Scientist: The target is a DUF4259 domain-containing protein from an unclassified Verrucomicrobium.

Target sequence: MGAWGHGNTENDTAQDMLADLSDDYFRRIIDTLQSENGHEYDEYAHDELFVLSEILFAMHDRGMVNSSPDPEEIRPLFGPFTERWAAYHRSAGNEPPEGRRTVMENTFERLIQIAEVACQGSFAHRIGLITDKMSKVDPNES

Starting binder: SIYQIFLQTLKNIEKKYIALEKKRKKIRKSKSLSSKTKKELNAAIKKIIPPLMILFDAIVYYVFNN

Colleague: The structures and binding effects here may be plausible, but all are computed, not measured.

Scientist: What does E14K, in the binder's first helix, do?

Colleague: It makes the design far more likely to bind, by the model, and gives us the new parent. The starting binder has no reliable placement, whereas Lys14 now rests against the target's Ile127. Lysine's long hydrocarbon stem can cover a nonpolar surface, and removing a negative charge may also suit this acidic target.

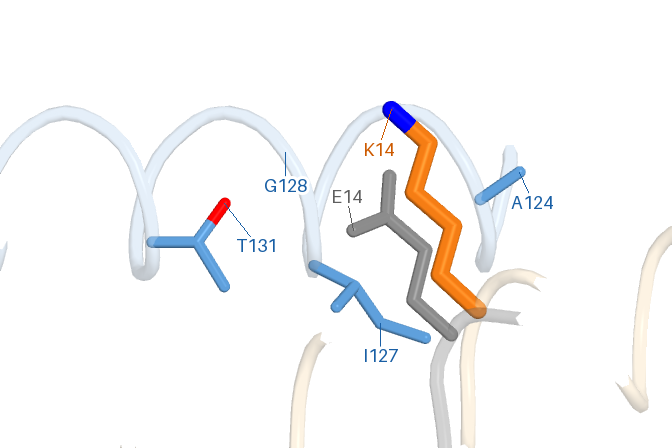
E14K near the target's Ala124, Ile127, Gly128 and Thr131, with the old side chain gray, the new one orange and target residues blue. Throughout, dashed lines are the polar contacts of just the one model drawn; a bond that most other predictions lack is treated as absent in the text.

Scientist: And F56I, in the second helix?

Colleague: Predicted binding becomes far less likely. Phe56 lies against the target's Phe123, Arg126, Ile127 and Ile130, and with isoleucine the model cannot settle on a pose. A smaller, branched side chain probably cannot cover that patch as the ring does.

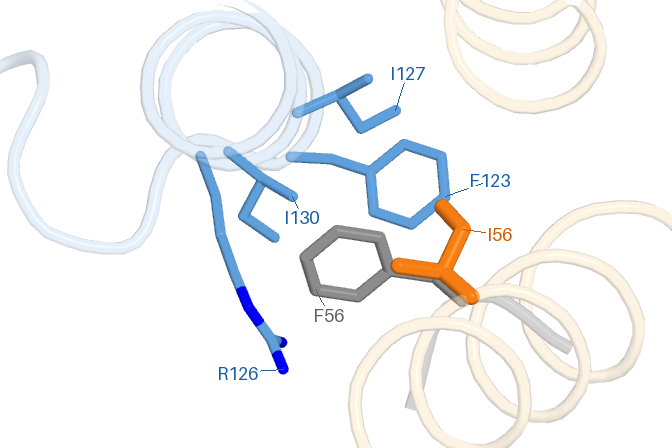
F56I beside the target's Phe123, Arg126, Ile127 and Ile130.

Scientist: What about K11Q, in the first helix?

Colleague: The model finds binding about as likely, so Lys11 stays. Either residue only grazes the target's Thr131, which suggests the charge matters little here.

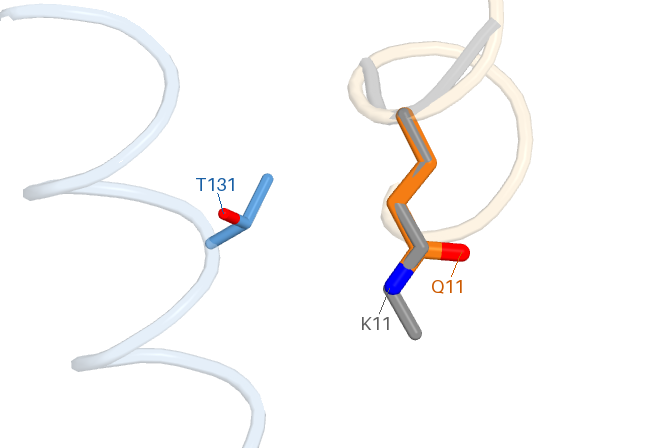
K11Q beside the target's Thr131.

Scientist: How does M53E fare, in the second helix?

Colleague: The predicted chance of binding hardly moves. Glutamate leans on the target's Phe123 as methionine does, presumably through its stem. The binder's Leu10 and Ile13 gain nonpolar contacts, while its Lys25 leaves the target's Asp20. The parent keeps Met53.

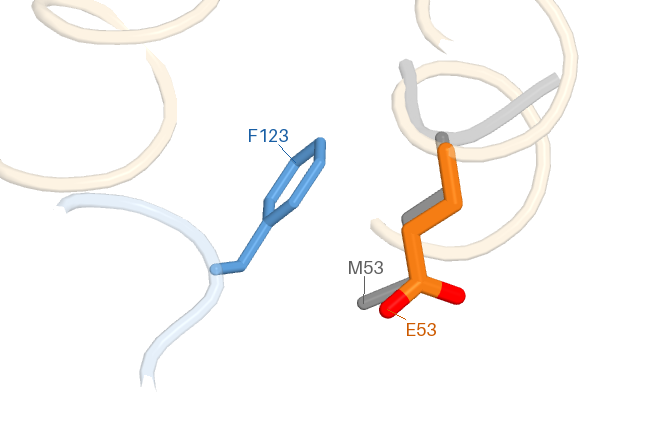
M53E beside the target's Phe123.

Scientist: What happens with L10A, in the first helix?

Colleague: It is about as likely to bind, by the model, and is not kept. Leu10 sits against the target's Thr131, while alanine just brushes Thr131 and Ile127. New contacts elsewhere may compensate, including a hydrogen bond from the binder's Tyr3 to the backbone of the target's Val137.

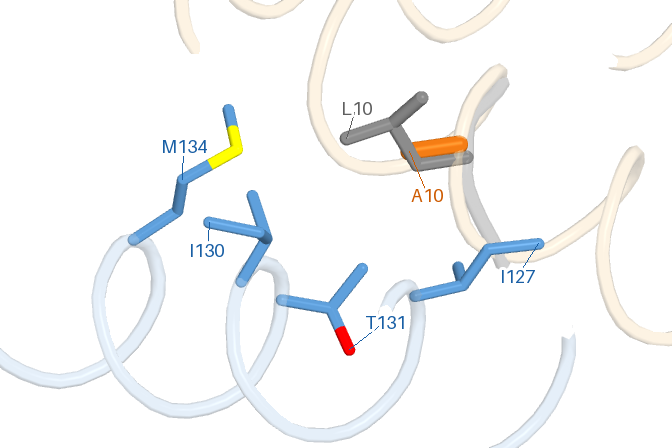
L10A near the target's Ile127, Ile130, Thr131 and Met134.

Scientist: And L10Y, at the same position?

Colleague: That design is far less likely to bind, by the model. Leucine's contact with the target's Thr131 gives way to an uncertain pose. Since alanine is tolerated, I infer there is too little room for a large ring.

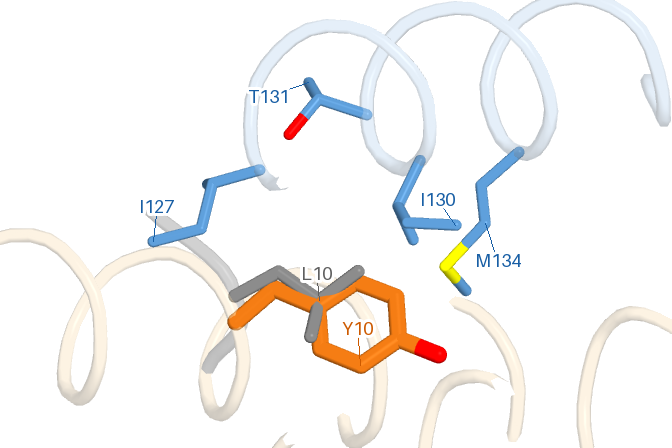
L10Y near the target's Ile127, Ile130, Thr131 and Met134.

Scientist: What about R24S, further along that helix?

Colleague: The model rates it more likely to bind, and it becomes the parent. Arg24 forms a salt bridge with the target's Asp16, whereas serine has no lasting contact. The binder's Arg28 leaves Asp16 too, but Lys11, Lys14 and Ile18 settle against the target's Thr131, Gly128 and Gln120, respectively. Perhaps releasing Asp16 lets the helix seat better.

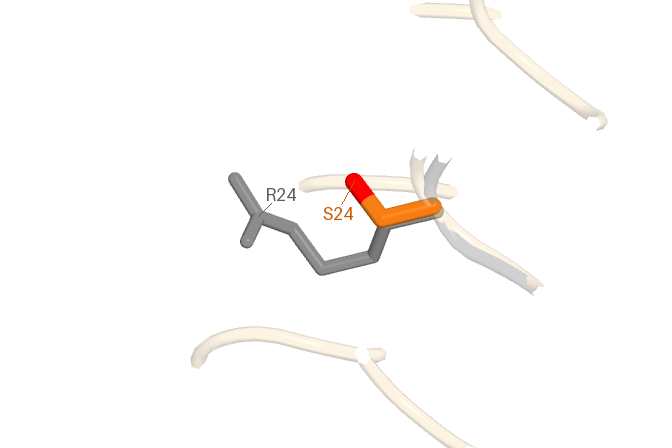
R24S, with the old binder overlaid on the new pose and no target residue near enough to draw.

Scientist: And nearby, K26L?

Colleague: Binding is far less likely in the prediction. Neither residue holds on to the target, yet the contacts just gained by the binder's Lys11, Lys14 and Ile18 disappear. Nothing at position 26 directly explains that.

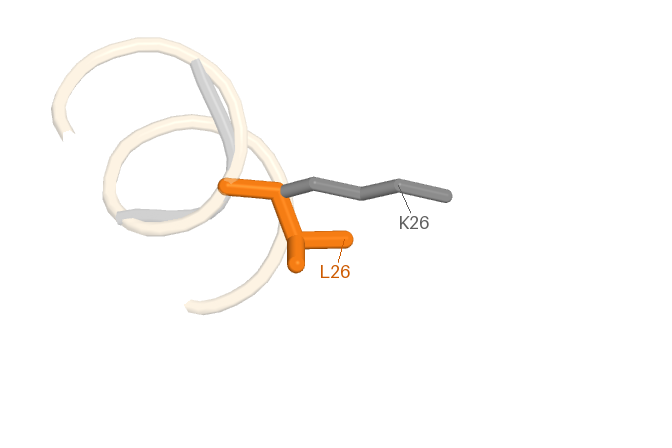
K26L, with the old binder overlaid on the new pose and no target residue near enough to draw.

Scientist: What does N42D do, in the second helix?

Colleague: It leaves the modelled likelihood of binding essentially unchanged. Neither side chain engages the target, though the binder's Ile13 picks up the target's Ile127. We keep Asn42.

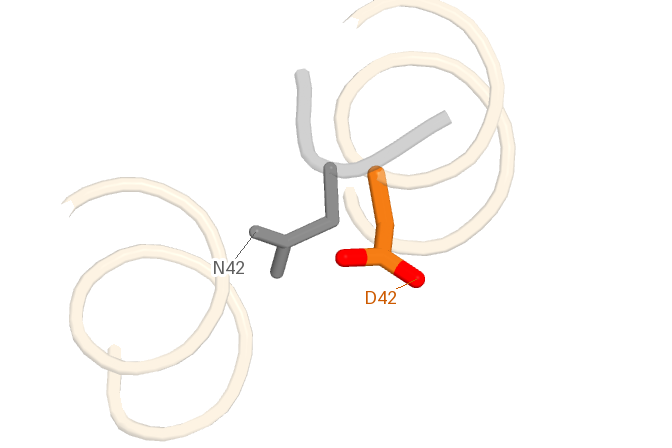
N42D, with no target residue near enough to draw.

Scientist: And L7Q, early in the first helix?

Colleague: By the model, it is far less likely to bind. Leu7 nestles against the target's Thr131 and Met134, and with glutamine no dependable pose emerges. A polar amide is probably costly to bury there.

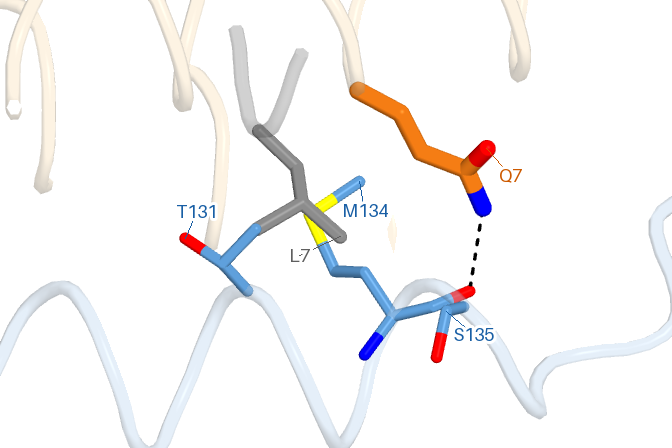
L7Q beside the target's Thr131, Met134 and Ser135.

Scientist: How about F64M, near the binder's C-terminus?

Colleague: The predicted chance of binding falls sharply. Phe64 fits against the target's Trp4, Ile130, Lys133 and Met134, but methionine keeps no stable hold. The binder's Lys25 and Lys29 also lose salt bridges to the target's Asp70 and Glu72. Being nonpolar is apparently not enough here.

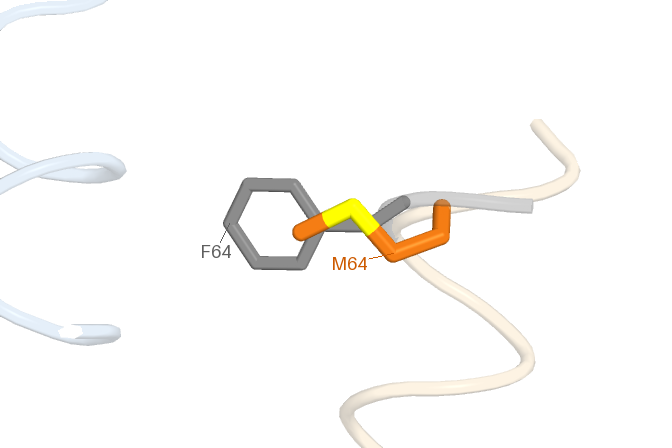
F64M, with the old binder overlaid on the new pose and no target residue near enough to draw.

Scientist: And F64S?

Colleague: This is also far less likely to bind, by the model. Serine keeps none of the ring's contacts, and the binder's Lys11, Lys14 and Ile18 lose contacts as well. Both replacements suggest that a broad aromatic side chain anchors this end.

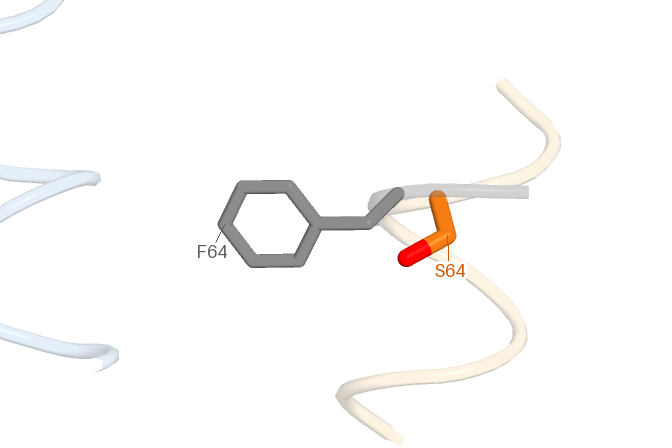
F64S, with the old binder overlaid on the new pose and no target residue near enough to draw.

Scientist: What comes of P50A, within the second helix?

Colleague: Binding becomes more likely, by the model, so this is the new parent. Neither residue makes a lasting target contact, but the binder's Lys25 gains a hydrogen bond to the backbone of the target's Cys119. Proline interrupts helical hydrogen bonding, so alanine may help indirectly by steadying the helix.

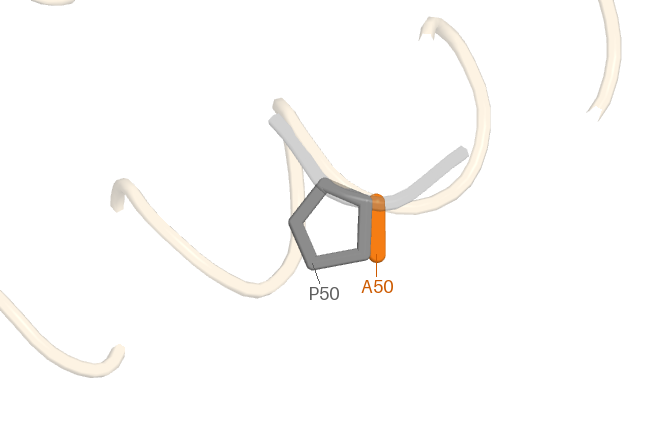
P50A, with no target residue near enough to draw.

Scientist: What about I18Y, in the first helix?

Colleague: The model considers binding far less likely. Ile18 touches the target's Gln120 and Ala124, whereas tyrosine keeps only Gln120, and the binder's Lys29 loses its salt bridge to the target's Glu72. The ring may be too bulky to fit closely.

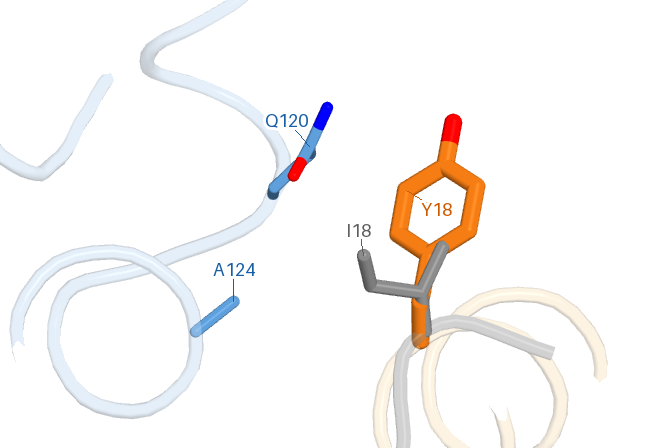
I18Y beside the target's Gln120 and Ala124.

Scientist: And its neighbour, Y17D?

Colleague: That makes predicted binding far less likely. Tyr17 covers the target's Phe123 and Ala124, while aspartate reaches only Phe123. The binder's Lys25 and Lys29 also let go of the target's Cys119 and Glu72. A short, charged side chain seems poorly matched to this nonpolar surface.

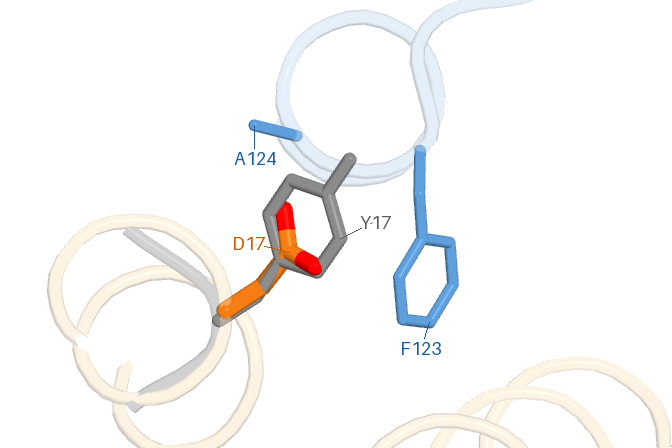
Y17D beside the target's Phe123 and Ala124, with the old binder overlaid on the new pose.

Scientist: What does M53E do in the current parent?

Colleague: Now it is far less likely to bind, by the model. Glutamate still meets the target's Phe123, but the binder's Lys11, Ile18 and Lys25 lose their packing against the target's Thr131, Gln120 and Asp70. The local contact doesn't explain why this trial differs from the earlier one. Tolerance for the change evidently depends on the rest of the binder.

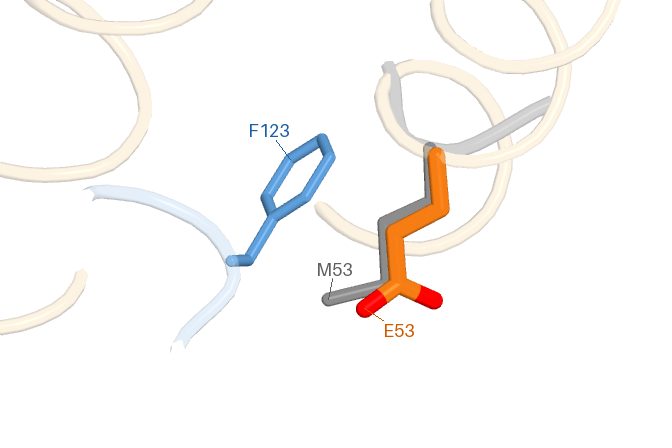
M53E beside the target's Phe123, with the old binder overlaid on the new pose.

Scientist: And V60L, in the same helix?

Colleague: The modelled likelihood of binding drops steeply. Val60 skims the target's Ala3, Trp4 and Ile130. Leucine presses on Ile130, but the pose shifts, and the binder's Lys11, Ile18 and Lys25 lose contacts. The extra bulk may push the binder out of place.

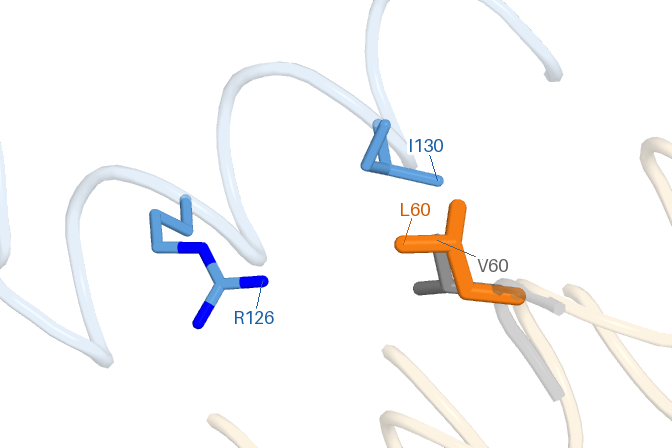
V60L near the target's Arg126 and Ile130, with the old binder overlaid on the new pose.

Scientist: What about I13Q, in the first helix?

Colleague: It is far less likely to bind, by the model. Ile13 rests on the target's Phe123, and with glutamine the binder's placement becomes uncertain. That ring probably needs a nonpolar partner here.

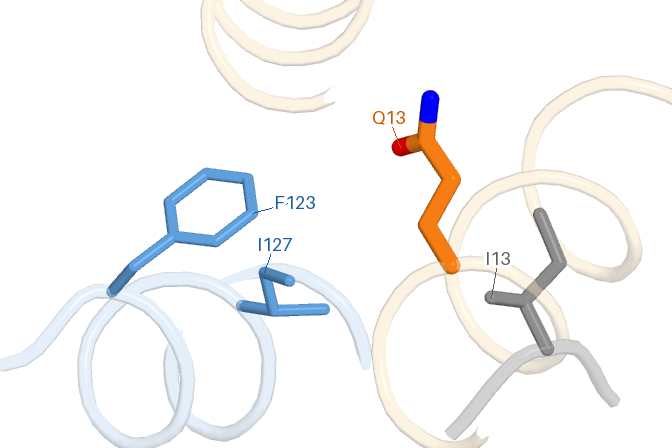
I13Q near the target's Phe123 and Ile127.

Scientist: Which design comes out best overall?

Colleague: The one combining E14K, R24S and P50A. By the model, it is far more likely to bind than the start, and its interface is confidently predicted.

Final binder: SIYQIFLQTLKNIKKKYIALEKKSKKIRKSKSLSSKTKKELNAAIKKIIAPLMILFDAIVYYVFNN

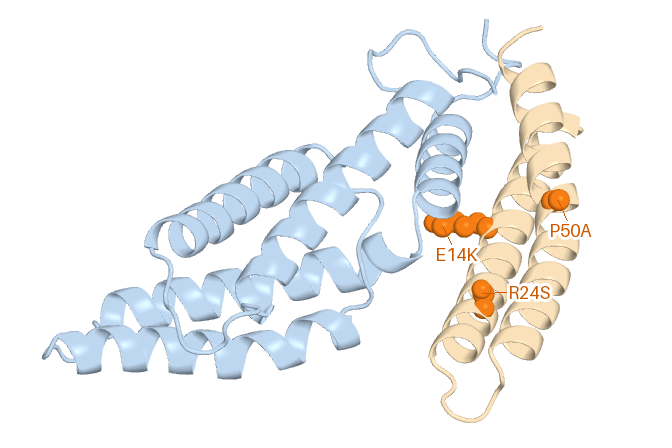
The final complex, with the target pale blue, the binder pale orange and the changed side chains as orange spheres.

Scientist: So what does this target want from a binder?

Colleague: The predictions favor covering the largely nonpolar face of the target's helix from Phe123 to Met134. On the binder, that means aromatic rings at 17, 56 and 64, aliphatic side chains at 7, 13 and 18, methionine at 53, and lysine over glutamate at 14.

At the edges, the binder's Tyr3 hydrogen-bonds to the backbone of the target's Met134 and Val137, while its Lys25 and Lys29 meet the target's acidic patch of Asp70, Glu72 and Glu73, though no trial changes those binder residues. Away from direct contact, the predictions favor binder Ser24, Lys26 and Ala50.

They argue against extra bulk at binder positions 10, 18 and 60, polar replacements at 7, 13 and 17, and giving up the rings at 56 and 64.